Side-chain swaps in a minibinder against TsaE

The target was the tRNA threonylcarbamoyladenosine biosynthesis protein TsaE from Sulfurovum.

Target sequence: MQTKITVSLQNISSVAKKLKELLPQNCIIFLNGTLASGKTTLTKAIVKEFGNLDSVTSPTFSLQNIYGNNIFHYDLYRVGFDEIMDLGLYEEFDKNGWHIVEWANPKLKTFLESAGYNTFNISINILDLNSREYILGA

Starting binder sequence: NAFSRVIDEGVRDELIEAIRELARELGVSEEETREAERLIEALVREVARSGSEEELLRRLDALSKAARDPEVRELIHVLKRRRGLRYAAAQ

Structure prediction before any mutation:
């Protein structure tokens, strides 16, 4: 099932609310989009929607940040699949909550899908300076 | 005992078949697939004394973390995860 949501960035909270209604309590969310498309901005809105006021930044070097014990935020730009396996990072996806993944590689997506995790893709398209299109595909 | 023997034979065959299916799905080489099969056979022999699905899942988890080859680790982790979901659904 594919769901499209077009909003101005000022209304990004409506996307976070909709995602919370549509997605299960435990899932993996792959954020797909170009640099500066708004992957981290959407993550901030989601964290706020879950009632967490923590500062949200992309965990480019730490690989993972955790907000409120139930949102796990990953930036995998610098790591390949073999390194994820060697570090044991894949074990983190068994924890209850939302796993929000920036820059997932295709092999990791296949691995997680084959292992039976609840995975979802959100594509973020830039429409203009103030508008984004969010496409949820299952 | 009879429960242990029945579980071992059926469980072993089921896990080996699953590994072969997963290897095709994930594109894992025949050599790494055979290594995963050998590890599973050894693991099933060890679990025979316990006979519980929970112990089998715990041992699969340990095996997936101990496997040195990333492709072997991948197969065993996926097998463990799928079997765990099946077991949970049966409860």
């Amino acid at each position: 099932m594919q769901t499209k949501i077009t909003v101005s960035l000022q209304n990004i909270s409506s996307v976070a609310k909709k995602l919370k209604e549509l997605l299960p309590q435990n899932c993996i969310i792959f954020l797909n989009g170009t640099l500066a498309s708004g992957k981290t901005t959407l993550t901030k809105a989601i964290v706020k929607e879950f009632g967490n006021l923590d500062s949200v930044t992309s965990p480019t070097f730490s690989l993972q940040n955790i907000y409120g014990n139930n949102i796990f935020h990953y930036d995998l730009y610098r790591v390949g699949f073999d390194e994820i396996m060697d570090l044991g990072l894949y074990e983190e996806f068994d924890k209850n909550g939302w796993h929000i993944v920036e820059w997932a590689n295709p092999k990791l997506k296949t691995f997680l899908e084959s292992a039976g995790y609840n995975t979802f893709n959100i594509s973020i398209n830039i429409l203009d300076l103030n508008s984004r299109e969010y496409i949820l595909g299952a | 005992n009879a429960f242990s023997r029945v579980i071992d034979e059926g469980v072993r065959d089921e896990l080996i078949e699953a590994i072969r299916e997963l290897a095709r799905e994930l594109g894992v080489s025949e050599e790494e697939t055979r290594e995963a099969e050998r590890l599973i056979e050894a693991l099933v022999r060890e679990v025979a004394r316990s006979g519980s699905e929970e112990e089998l899942l715990r041992r699969l988890d340990a095996l997936s973390k101990a496997a040195r080859d990333p492709e072997v680790r991948e197969l065993i982790h996926v097998l463990k995860r799928r079997r765990g979901l099946r077991y949970a659904a049966a409860q």

All structures and binding outcomes here were computational predictions, and none was measured.

1. When R81L was introduced into the starting binder, the predicted complex was weaker. R81, on binder helix 4, had formed a salt bridge with target D94, lain against target A115 and Y117, and hydrogen-bonded to Y117. Leucine could supply neither the charge nor the hydrogen bond, a plausible cause, although the variant could not be placed reliably on the target. The starting binder remained the template, the best design so far and the base for the next swap.

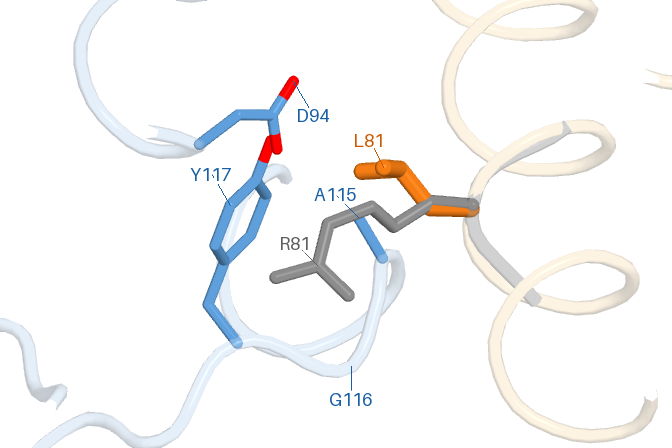
R81L laid onto the template's pose, with the old side chain in gray, the new one in orange, and target D94, A115, G116 and Y117 in blue. Each close-up shows one of several predicted models, with close polar atoms joined by dashes; some don't hold up in repeat predictions, and the text doesn't count them.

2. Carrying V78A, the binder was predicted to bind worse than the template. V78, on helix 4, had rested against target F111, S114 and A115. The variant's pose was uncertain, but trimming valine to a methyl group probably left this largely nonpolar patch underfilled. V78 was kept.

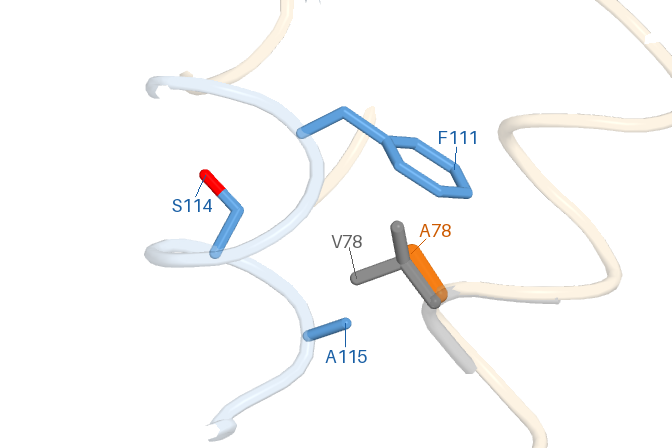
V78A laid onto the template's pose, beside target F111, S114 and A115.

3. In the computational screen, E74A was predicted to strengthen binding greatly. E74, on helix 4, had held a carboxylate against target F81 and F111, whereas A74 touched target Y90 and F111. Removing a charge from these aromatic surroundings probably let the helix settle more comfortably. Binder L26 also reached target F111, binder P70 met target D86, and binder E71 came near target D82. Binder K65 lost its packing with target E91, and binder R73 left target M85 and D86. This variant became the template.

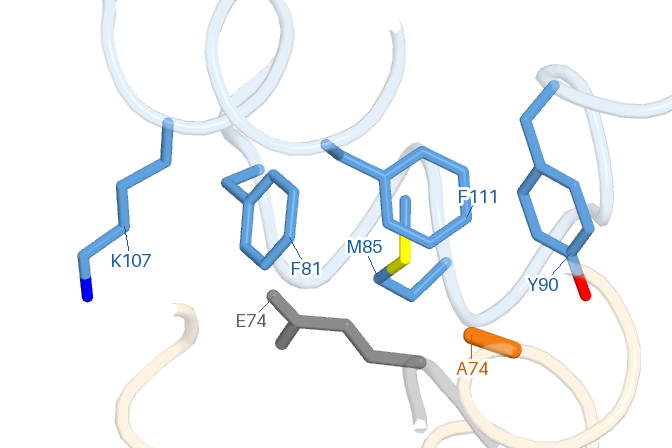
E74A with target F81, M85, Y90, K107 and F111.

4. With E71R introduced, the predicted verdict for binding was improvement. E71, on helix 4, had placed its negative charge close to that of target D82. R71 formed salt bridges with target D82 and D86 and lay along D82 and M85. The reversal apparently turned repulsion into attraction, while the long side chain added packing. E71R joined E74A in the template.

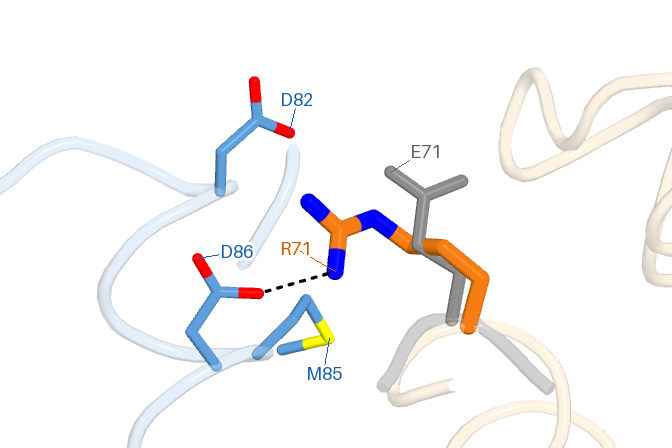
E71R with target D82, M85 and D86.

5. When K65M was introduced, the modelled complex was weaker. K65, on binder helix 3, had only grazed target E91, and M65 made no lasting contact with the target. The contacts explained little, though the lysine's charge may have offered some longer-range attraction to this acidic surface. The template kept K65.

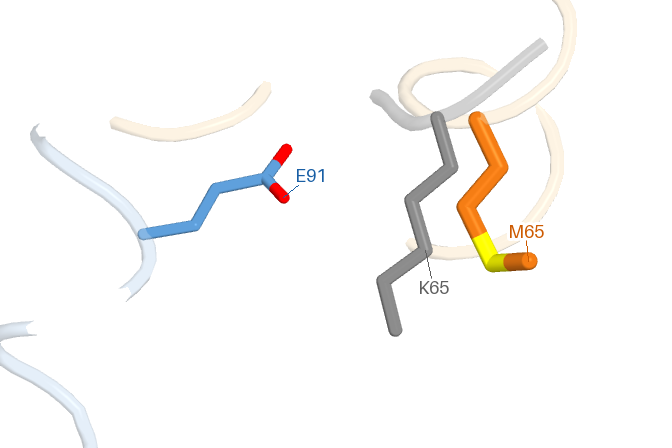
K65M near target E91.

6. Carrying R81I, the binder was expected to bind far worse than the template. In this template, R81 paired with target D94 and hydrogen-bonded to the backbone of target A115 and G116. I81 preserved the packing against target A115 and Y117 but none of the polar bonds. Binder K80 picked up a salt bridge with D94, which evidently did not replace what arginine had supplied. The swap was dropped.

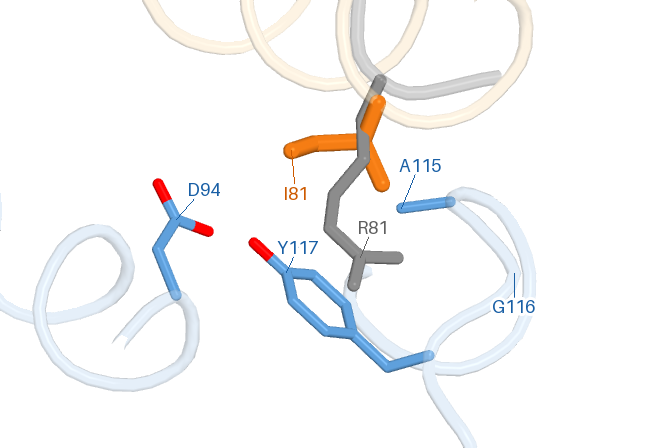
R81I with target D94, A115, G116 and Y117.

7. The screen predicted that P70V would weaken binding. P70, on helix 4, had lightly brushed target M85, D86 and Y90, while V70 sat more firmly against M85 and D86. However, binder R71 lost both those partners and came near the like charge of target K107, and binder A74 lost target Y90. The branched side chain seemed to have shifted its neighbours, at a cost not repaid by new bonds from binder R73 to target D86 and binder R81 to target Y117. Proline stayed.

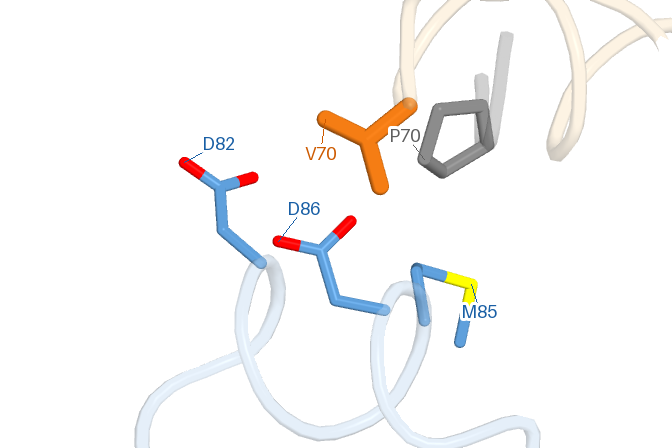
P70V with target D82, M85 and D86.

8. For H77L, the computed verdict on binding was severe impairment. H77, on helix 4, had fitted against target Y90, E91 and F111 and hydrogen-bonded to target Y117. L77 retained only Y90, suggesting that the site needed the flat, polar ring. Elsewhere, binder P70 gained a backbone hydrogen bond to Y90 and binder R73 paired with E91, but binder E25, R81 and R82 lost contacts with target S114, G116 and A115, respectively. The template was unchanged.

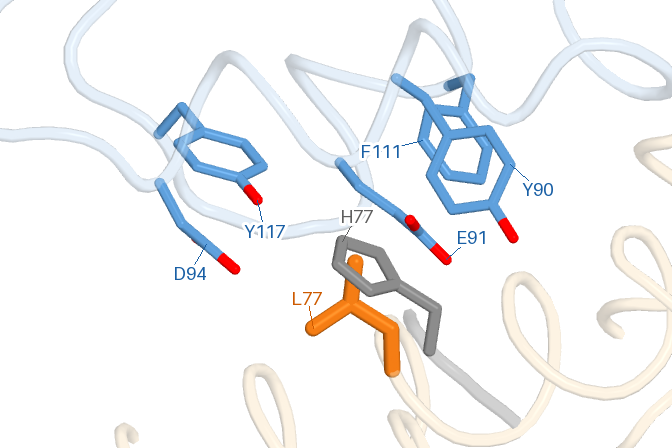
H77L with target Y90, E91, D94, F111 and Y117.

9. When K80E was introduced, the predicted complex was weaker. Neither residue at this helix 4 position touched the target consistently, so direct contacts did not account for the result. K80 had reached target D94 in variant 6, and a negative charge so near that aspartate may have been repelled. K80 was retained.

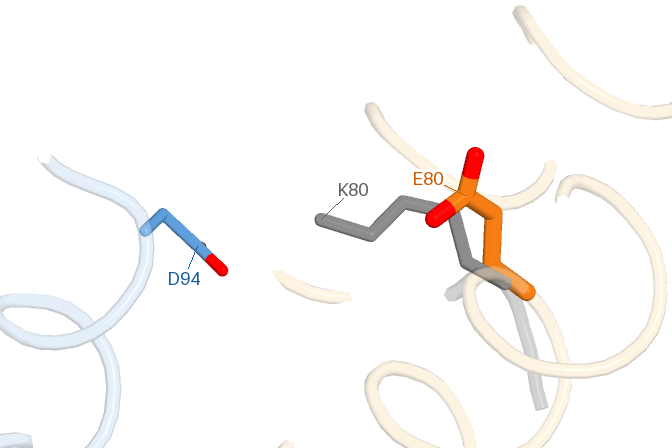
K80E near target D94.

10. Carrying R82H, the binder was predicted to bind much worse than the template. R82, on helix 4, had lain across target S114 and A115. The shorter, mostly neutral histidine may have been unable to cover this end of the target helix, but the modelled placement was too uncertain to tell. The swap was not carried forward.

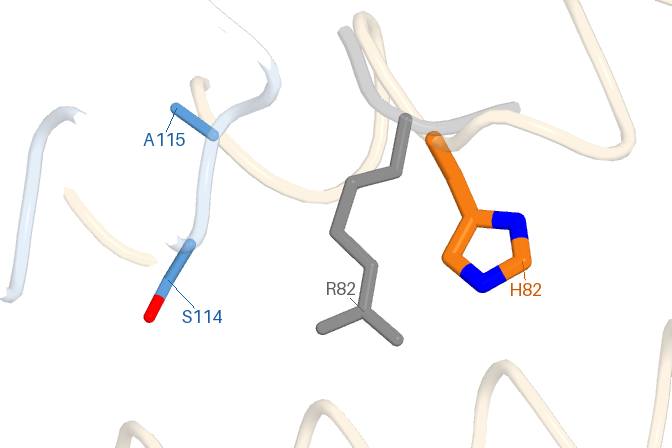
R82H with target S114 and A115.

11. In the screen, R81F was predicted to weaken binding sharply. F81 of the binder touched target D94 and Y117, but gave up arginine's salt bridge and its hydrogen bonds to the backbone of target A115 and G116. Binder H77 and K80 formed new polar bonds with D94, while binder R82 lost its packing with target S114. As with leucine and isoleucine, nonpolar bulk appeared to be a poor substitute for a charged hydrogen-bond donor. R81 stayed.

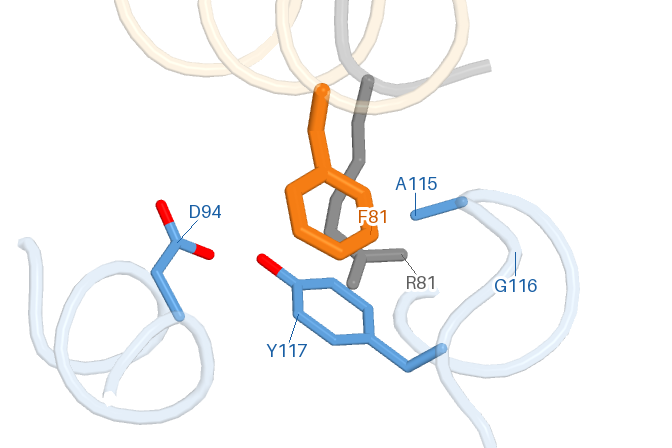
R81F with target D94, A115, G116 and Y117.

12. With H77K introduced, the predicted verdict was a large impairment of binding. K77 still touched target Y90 and gained a salt bridge with target D94, but lost histidine's contacts with target E91 and F111 and its hydrogen bond to Y117. Leucine had lost the same set, supporting the inference that the ring's shape and hydrogen bonding mattered more than an added charge pair. The template kept H77.

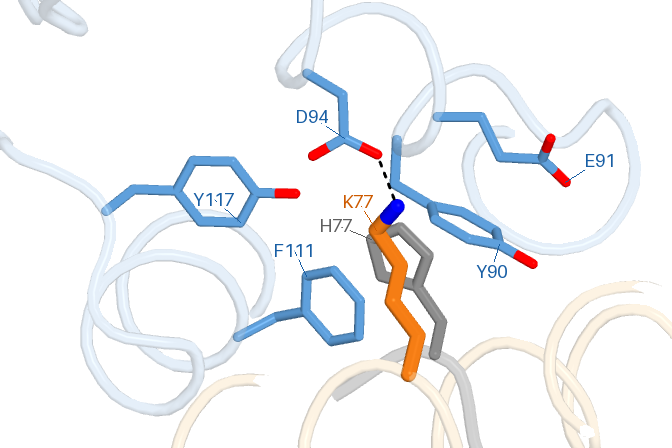
H77K with target Y90, E91, D94, F111 and Y117.

13. When L26K was introduced, the modelled complex was far weaker. L26, on binder helix 1, had nestled against target T110 and F111, whereas K26 only skimmed F111 and S114. Binder E25 lost its hydrogen bond to S114, though binder K80 paired with target D94. A charged side chain was probably ill suited to covering this hydrophobic patch. The variant was set aside.

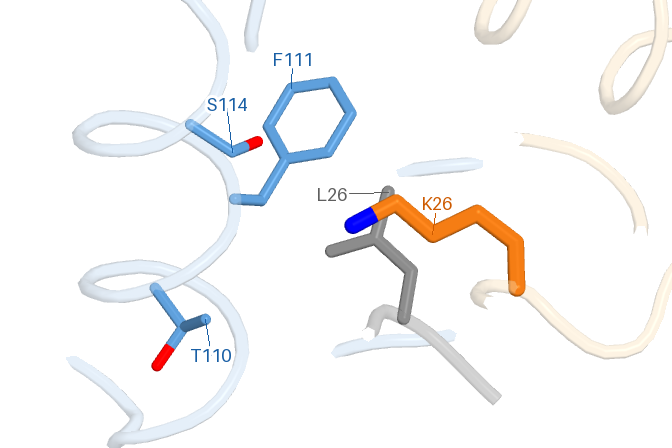
L26K with target T110, F111 and S114.

14. Carrying A74I, the binder was expected to bind far worse than the template. I74 kept alanine's contacts with target Y90 and F111 and added target M85. Binder R82 gained a hydrogen bond to the backbone of target S114, while binder R81 lost its bond to target G116. Since both glutamate and isoleucine fared much worse than alanine, the site probably had little room, and extra bulk may have displaced the helix. A74 remained.

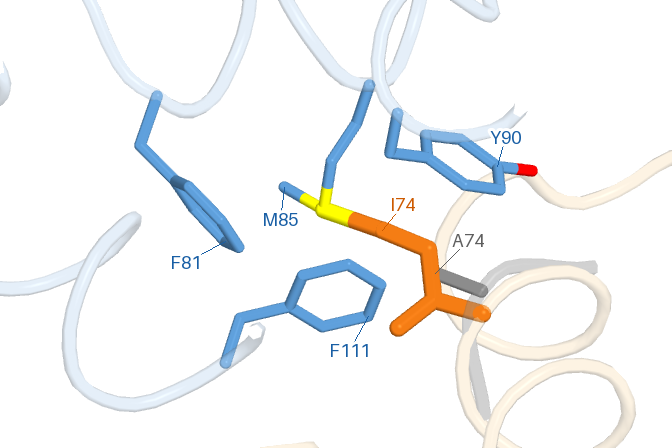
A74I with target F81, M85, Y90 and F111.

15. The screen predicted that L26F would strengthen binding. F26 kept leucine's contacts with target T110 and F111 and extended to target F81. The larger ring likely covered this aromatic patch more fully, consistent with the nonpolar preference suggested by L26K. Binder E25 lost its hydrogen bond to target S114, and binder R82 traded its packing against S114 and A115 for a hydrogen bond to the S114 backbone. This variant became the template.

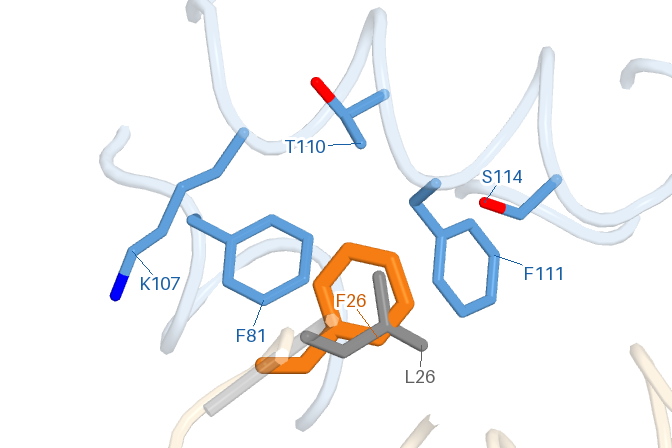
L26F with target F81, K107, T110, F111 and S114.

16. For K65R, the computed verdict on binding was essentially no change. Neither lysine nor arginine held a persistent contact with the target from this helix 3 position. Together with K65M, this suggested that positive charge might help here regardless of which residue carried it. The template kept K65.

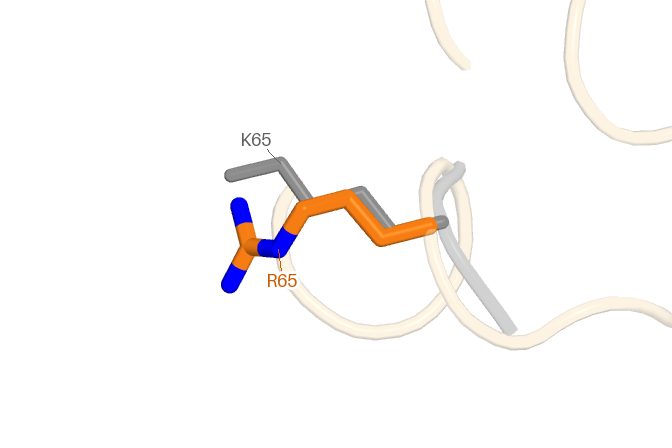
K65R, with no target residue close enough to be drawn.

The best design overall was variant 15, carrying L26F, E71R and E74A. It was predicted to bind far better than the starting binder, and its interface was modelled with confidence.

Final binder sequence: NAFSRVIDEGVRDELIEAIRELAREFGVSEEETREAERLIEALVREVARSGSEEELLRRLDALSKAARDPRVRALIHVLKRRRGLRYAAAQ

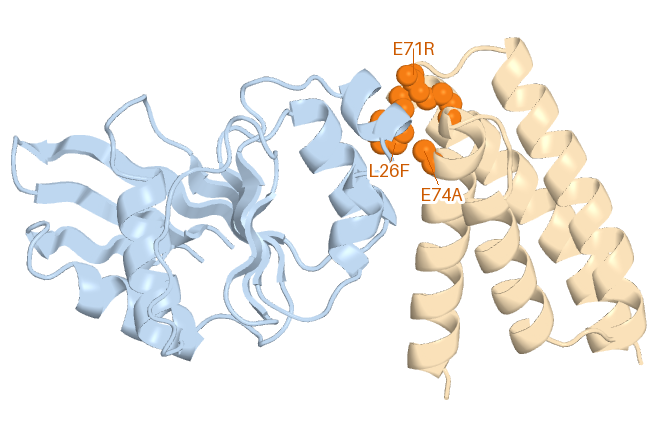
The whole final complex, with the target in pale blue, the binder in pale orange and the side chains that differ from the start as orange spheres.

Against this target, the predictions favored an interface carried by binder helix 4 and supported by position 26 on helix 1. At the hydrophobic centre, they favored binder F26 against target F81, T110 and F111, a small A74 against target Y90 and F111, and V78 against target F111 and A115. Around that centre, they favored binder R71 for target D82 and D86, the H77 ring for target Y90, E91 and Y117, R81 for target D94 and the A115 backbone, and R82 for the target S114 backbone. Proline was preferred to valine at binder position 70, and positive charge was preferred at 65 and 80 despite little direct contact.

The predictions disfavored acidic residues at binder positions 71, 74 and 80, lysine at 26, added bulk at 74, reduced bulk at 78, nonpolar replacements for R81, histidine at 82, and leucine or lysine in place of H77. A new contact did not by itself improve predicted binding, particularly when existing hydrogen bonds or packing were lost in exchange.